# Editing an antibody Fv against a DUF354 domain-containing protein

Target, a bacterial DUF354 domain-containing protein: MKKLLLFFSHKLIPEQIKAAKEIGIEEFVYLPPDLQTLFSNVPPDLGSLRNYAKPLVDFLQENTKKGDFALIQGDFGLCCILVNEAKKLGVVPVYATTKRIVKERNIDGKVAKYSEFQFVRFRRYE

Starting Fv, with heavy (HC) and light (LC) chains each numbered sequentially: VH: QVQLVQSGAEVKKPGSSVKVSCKASGYTFTSYSIHWVRQAPGQGLEWMGIILPVVGKAYYNQRFKGRVTITADESTSTAYMELSSLRSEDTAVYYCARTSYRTYGLTYWGQGTLVTVSS VL: DIVMTQTPLSLSVTPGQPASISCRSSQSLENFPPPDAVHWYLQKPGQSPQLLIYKVSNRYSGVPDRFSGSGSGTDFTLKISRVEAEDVGVYYCMQQVQIPPTFGQGTKLEIK

Predicted complex (target, then binder):
Amino acid sequence: MKKLLLFFSHKLIPEQIKAAKEIGIEEFVYLPPDLQTLFSNVPPDLGSLRNYAKPLVDFLQENTKKGDFALIQGDFGLCCILVNEAKKLGVVPVYATTKRIVKERNIDGKVAKYSEFQFVRFRRYE
Amino acid sequence: QVQLVQSGAEVKKPGSSVKVSCKASGYTFTSYSIHWVRQAPGQGLEWMGIILPVVGKAYYNQRFKGRVTITADESTSTAYMELSSLRSEDTAVYYCARTSYRTYGLTYWGQGTLVTVSS
Amino acid sequence: DIVMTQTPLSLSVTPGQPASISCRSSQSLENFPPPDAVHWYLQKPGQSPQLLIYKVSNRYSGVPDRFSGSGSGTDFTLKISRVEAEDVGVYYCMQQVQIPPTFGQGTKLEIK
């Protein structure tokens, strides 16, 4: 019985849920609200994230076992800390890959370019 | 076993400040946030702010902008809420509360601290 | 800020009869992680609030099974299948999906 812990600032979309089930995930674990706040709102003026990340690292340690998965996607520094900890625990850290699709739209006779991002797969952090 | 014990009732004059304490026991203080919620007489619950003790970072309800300071002292496992420039409408019971990982909600509440602001 | 609007604000119920309390959010909560951080609290007279229902529909420890919660998106409901005298107090819904967390105005339940 494998879990996917969600260090992630969005609700999973159906394609992501399907992809997780295809790799054997049976349970999805969102962060508690206070931890979600920490993960999603990393202050840009902090010089170090080691203390900031501590409750998130504790949650990862206490709520996983070897072979579980963790989706870790957000602030680069915080993700680095969490990915390293997951690897120590035998937890498989992953991120969601996307395909950028550039589209064009006519707005008042002008061509405006914009991007859409479509989920492709979960990829392991190596 | 989780306990949040608050300081006693206070009577204050308008324009002064009050600092309410919330002593935590029965868990690792730095592992959980402390929320502050107040309730004026006969009124509903109003969220004031949160502190994450491990980083000392506080987030506030904008309704209290500039008047509320929330701090934590890890060495005593105590959170504090200070409200300045008190007005009569700040008369309320002030609560501290903590979440749990199982419920995600405000599971553990202090007993409340009545602050009366009168001239 | 997400506004939580409770209806009714006051209920007077004959013992043994059902009660229902609605909580509506000013925007859909389904796109937040977690989308189900909506809780119900009961404040009995003279007491601190106590957690009653967590994550929309889960009863907290010691809460009788006559209490149930449901809902998603913008609409959340607390039901009491048979009101008892001990259920007297003020019921609050709360969203905890985004800062600032916000409470509904409260619904005062009284025995008729």

All structures and outcomes here are computed predictions, untested by experiment.

## Trial 1

Changing P to Y at LC position 34 yields a binder predicted to grip the target less firmly than the parent sequence, here the starting Fv. LC P34 rests against target Y30. The variant cannot be placed reliably, so the cause is uncertain, though the loop may need proline's compact, rigid ring. The edit is dropped.

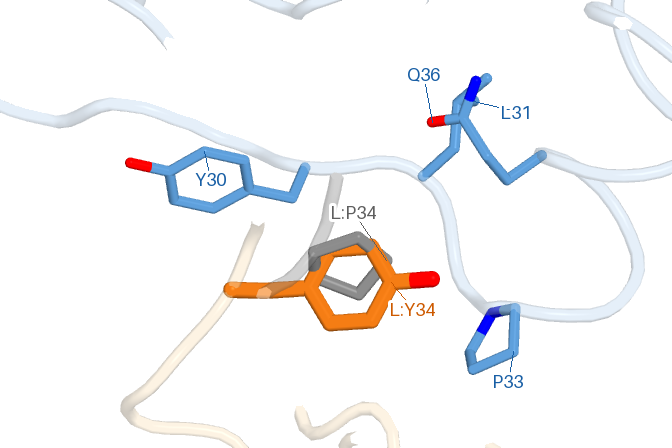
P to Y at LC position 34 (old side chain gray, new orange), with target Y30, L31, P33 and Q36 in blue. These views use one predicted model apiece and draw its polar contacts as dashes; only those that persist from model to model count as bonds in the text.

## Trial 2

When it comes to N to E at LC position 31 with P to Y at LC position 33, predicted binding gets worse. LC 31 loses a faint contact with target K11. The tyrosine reaches K11 and keeps target Y30, but gives up the proline's contacts with target S9, H10 and Q36. HC hydrogen bonds to target D34 also disappear. Either edit could be responsible, and neither is kept.

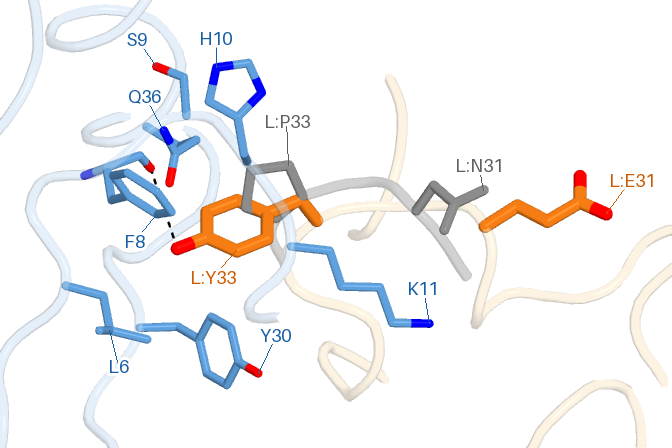
N to E at LC position 31 and P to Y at LC position 33, with target S9, H10, K11, Y30 and Q36.

## Trial 3

T to I at HC position 30 registers as a predicted improvement on the parent sequence. The threonine has no stable contact, whereas isoleucine lies against target K54, plausibly suiting the lysine's hydrocarbon stem. The binder also repositions, trading hydrogen bonds to target D34 for new ones from HC S31 to target D58 and HC Y32 to target E62. The edit is carried forward.

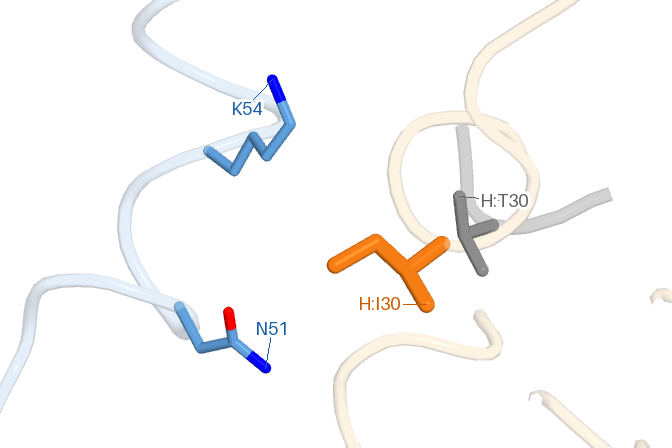
T to I at HC position 30, with target N51 and K54.

## Trial 4

For the variant with Y to D at HC position 101 and I to P at LC position 99, predicted affinity declines. HC Y101 sits against target P32, L35 and F59, and LC I99 against target P33. Neither replacement holds a contact, and the binder shifts. A short, charged aspartate probably suits that hydrophobic patch poorly, but its effect cannot be separated from the proline's. Both are dropped.

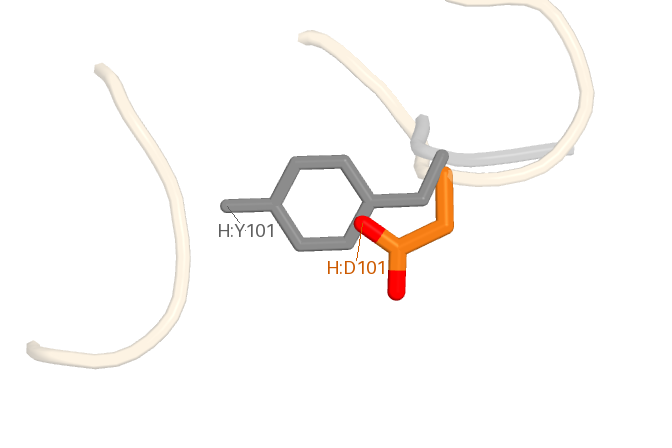
Y to D at HC position 101, with the old binder overlaid on the new pose and no target residue near enough to draw.

## Trial 5

Bearing Y to F at HC position 101, the binder is predicted to bind much more strongly. The ring keeps target L35 and F59 and adds D58 and E62, giving up P32 and a backbone hydrogen bond to N63. Removing the hydroxyl may let it settle more snugly against the helix. HC S33 and L52 also gain contact with target D34. The edit joins the parent sequence.

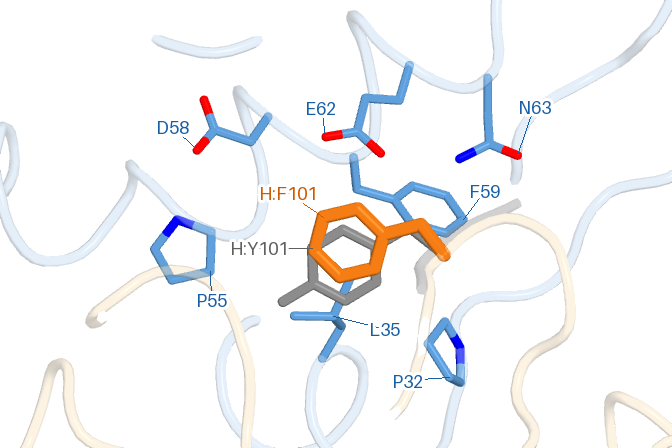
Y to F at HC position 101, with target P32, L35, D58, F59, E62 and N63.

## Trial 6

Changing V to Y at HC position 55 yields a binder expected to grip less firmly than the parent sequence. Tyrosine retains target L38 and Y52 and adds T37, but HC S33 and L52 lose their packing against target D34. The bulkier ring may nudge its neighbours out of place. Valine stays.

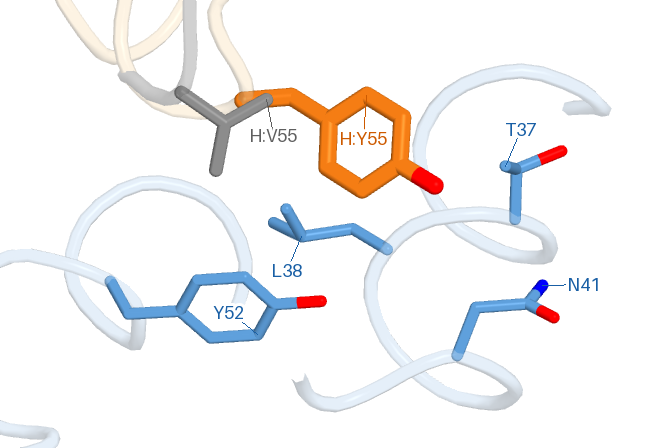
V to Y at HC position 55, with target T37, L38, N41 and Y52.

## Trial 7

With Q to F at LC position 98, modelled binding gets far worse. Glutamine only grazes target P33, and phenylalanine finds no lasting partner. That small local loss hardly explains the drop, which may be indirect: among other rearrangements, HC Y104 leaves target F59 and HC L52 leaves target D34. The edit is discarded.

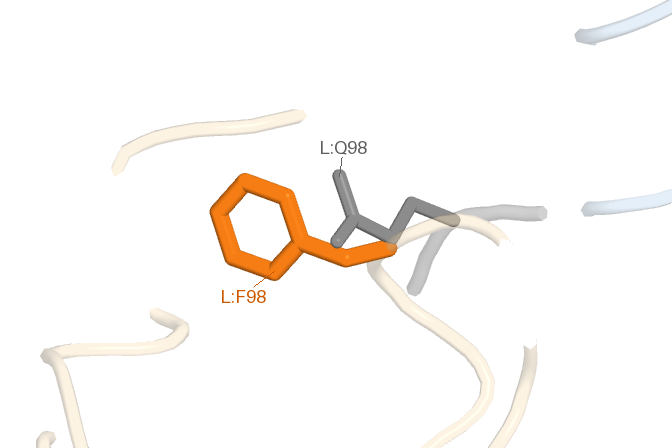
Q to F at LC position 98, with the old binder overlaid on the new pose and no target residue within drawing range.

## Trial 8

I to T at LC position 99 registers as a large predicted regression from the parent sequence. Isoleucine leans on target P33, while threonine makes no consistent contact, probably being too short and polar to cover the proline ring. HC Y104 again loses target F59. Isoleucine stays.

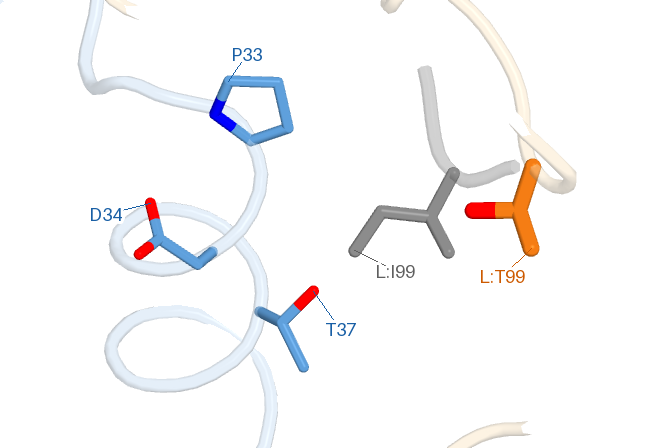
I to T at LC position 99, with target P33, D34 and T37.

## Trial 9

For the variant with Q to Y at LC position 98, computed affinity declines sharply. The glancing contact with target P33 goes, HC Y104 leaves target F59, and HC V55 leaves target L38. Since tyrosine's hydroxyl offers no rescue, aromatic bulk is a plausible problem at this position. The edit is dropped.

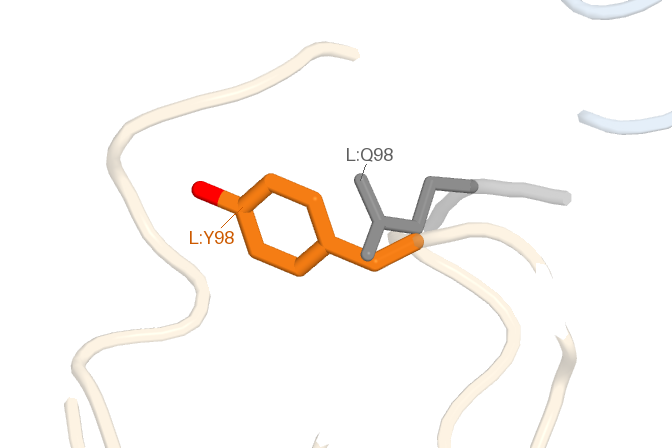
Q to Y at LC position 98, with the old binder overlaid on the new pose and no target residue close enough to show.

## Trial 10

Bearing S to K at HC position 33, the binder is predicted to bind far less strongly. Serine sits against target D34 and hydrogen-bonds to it. Lysine offers a complementary charge but may be too long for the space, a tentative explanation because the variant has no dependable pose. Serine stays.

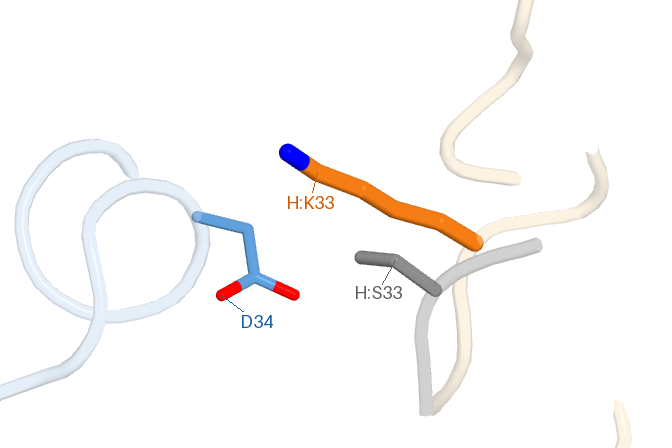
S to K at HC position 33, with target D34.

## Trial 11

Changing F to H at HC position 101 and P to A at LC position 35 yields a binder predicted to grip more firmly than the parent sequence. Histidine loses target L35 but stays against D58, F59 and E62, adding a hydrogen bond to E62 and a backbone hydrogen bond to N63. A small polar ring plausibly suits this partly acidic surface. LC 35 has no stable contact before or after, though neighbouring LC P33 gains target K11. Neither edit is tested alone, and both are carried forward.

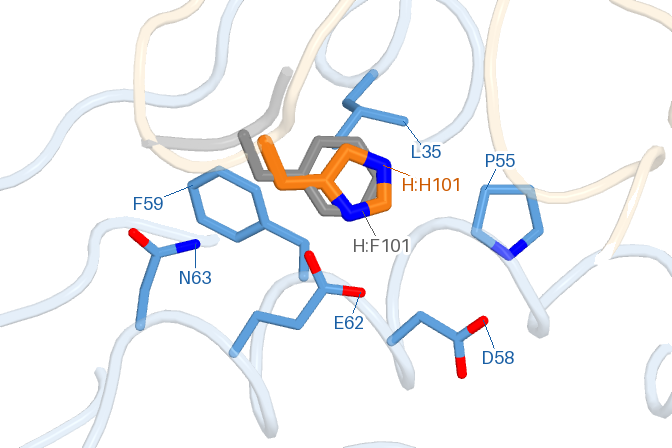
F to H at HC position 101, with target L35, D58, F59, E62 and N63.

## Trial 12

When it comes to Y to V at HC position 104, predicted binding gets worse. Tyrosine hydrogen-bonds to the backbone of target Y30 and lies against target P32 and F59. Valine keeps only P32, presumably for lack of reach and a side-chain donor. LC E30 also loses its backbone hydrogen bond to target K11. Tyrosine stays.

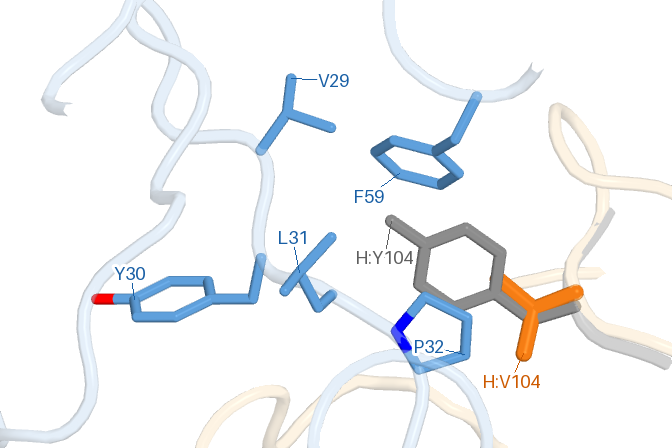
Y to V at HC position 104, with target Y30, P32 and F59.

## Trial 13

N to E at LC position 31 registers as essentially no predicted change from the parent sequence. Asparagine has no firm contact here, and glutamate merely brushes target K11 despite their opposite charges. This hints that the tyrosine causes the decline in trial 2, although the parent sequence differs. The edit is not kept.

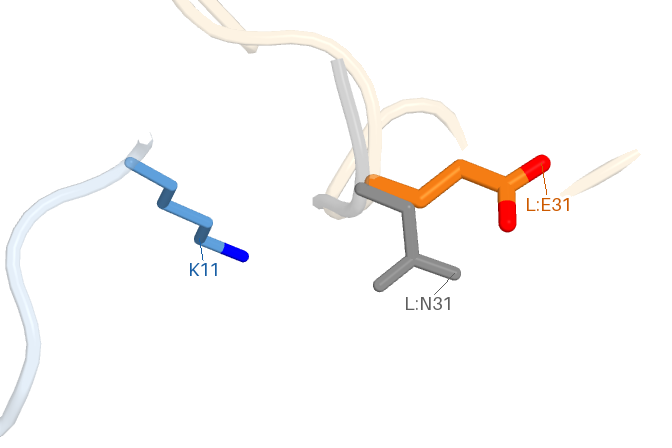
N to E at LC position 31, with target K11.

## Trial 14

For the variant with S to A at HC position 31 and Y to R at HC position 104, expected affinity declines. Alanine lacks the hydroxyl that bonds to target D58, whereas arginine reproduces the tyrosine's contacts with target Y30, P32 and F59. Backbone hydrogen bonds to target N63 and K11 vanish elsewhere. Losing the serine is a plausible cause, but it is not isolated. Both edits are dropped.

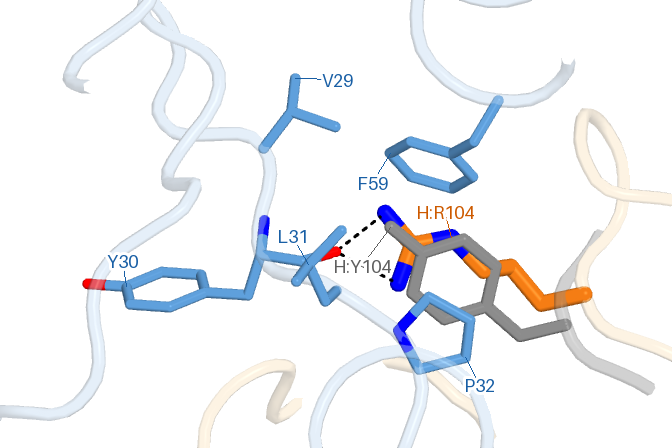
Y to R at HC position 104, with target Y30, P32 and F59.

## Trial 15

Bearing Y to S at HC position 32 and Y to F at HC position 59, the binder is predicted to bind with roughly unchanged strength. HC 32 loses its hydrogen bond to target E62, while the more hydrophobic HC F59 makes fuller contact with target T37. The effects may cancel, or both may be small. Neither edit is kept.

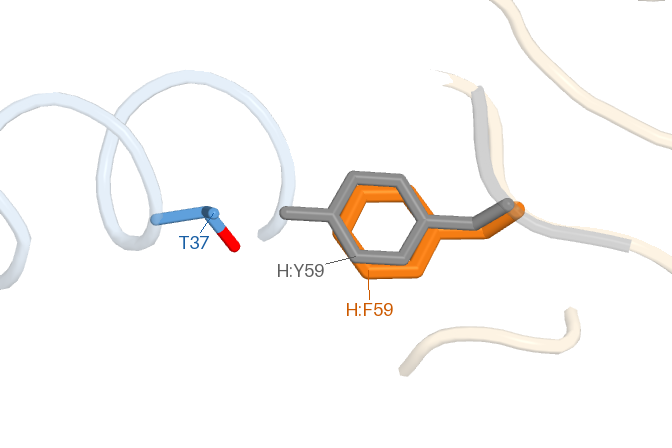
Y to F at HC position 59, with target T37.

## Trial 16

Changing T to S at HC position 28 yields a binder modelled to grip about as firmly as the parent sequence. Threonine rests on target K54, while serine only skims K54 and D58. The methyl group seems dispensable, perhaps because HC I30 also covers that lysine. Threonine stays.

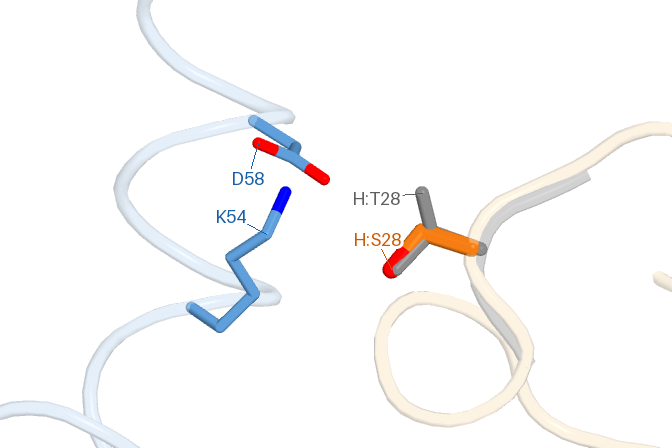
T to S at HC position 28, with target K54 and D58.

## Trial 17

With P to R at LC position 33, predicted binding stays about where it was. Arginine preserves the contacts with target K11 and Y30, but brings positive charge near the lysine, and LC E30 loses its backbone hydrogen bond there. The contacts do not explain why this costs so little. Proline stays.

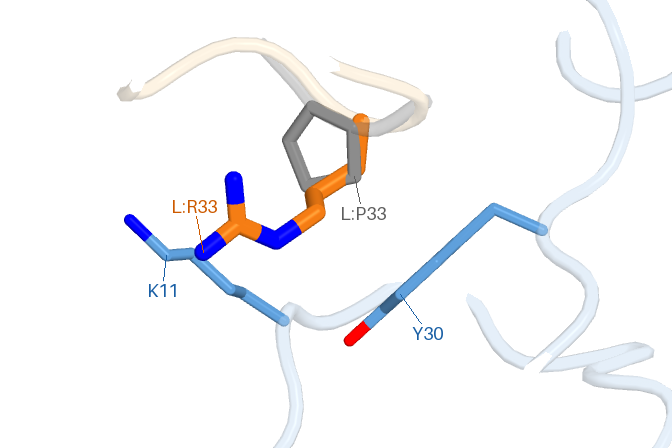
P to R at LC position 33, with target K11 and Y30.

## What the predictions favor

The best design comes from trial 11: VH: QVQLVQSGAEVKKPGSSVKVSCKASGYTFISYSIHWVRQAPGQGLEWMGIILPVVGKAYYNQRFKGRVTITADESTSTAYMELSSLRSEDTAVYYCARTSHRTYGLTYWGQGTLVTVSS VL: DIVMTQTPLSLSVTPGQPASISCRSSQSLENFPPADAVHWYLQKPGQSPQLLIYKVSNRYSGVPDRFSGSGSGTDFTLKISRVEAEDVGVYYCMQQVQIPPTFGQGTKLEIK

It carries T to I at HC position 30, Y to H at HC position 101 (by way of F) and P to A at LC position 35. It is predicted to bind far better than the starting Fv, with a confidently modelled interface.

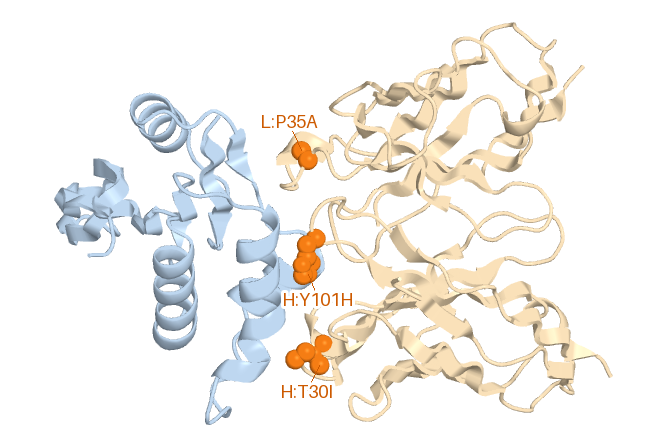
The final complex, with the target pale blue, the binder pale orange and side chains that differ from the start as orange spheres.

Along the target helix spanning K54 to N63, the predictions favor a hydrophobic side chain at HC 30 and a compact ring at HC 101, either phenylalanine or, alongside LC A35, histidine. A hydroxyl at HC 31, facing target D58, probably helps.

Around target Y30 to L38, they favor a small hydrogen-bonding residue at HC 33, aliphatic side chains at HC 55 and LC 99, proline at LC 34, and a long donor such as tyrosine at HC 104. HC 28 and LC 31 appear more tolerant.

The edits to avoid, by these predictions, are aromatics at LC 98, tyrosine at LC 34 or HC 55, lysine at HC 33, and shorter side chains at LC 99 or HC 104. Simply placing an opposite charge near target D34 or K11 brings no predicted gain.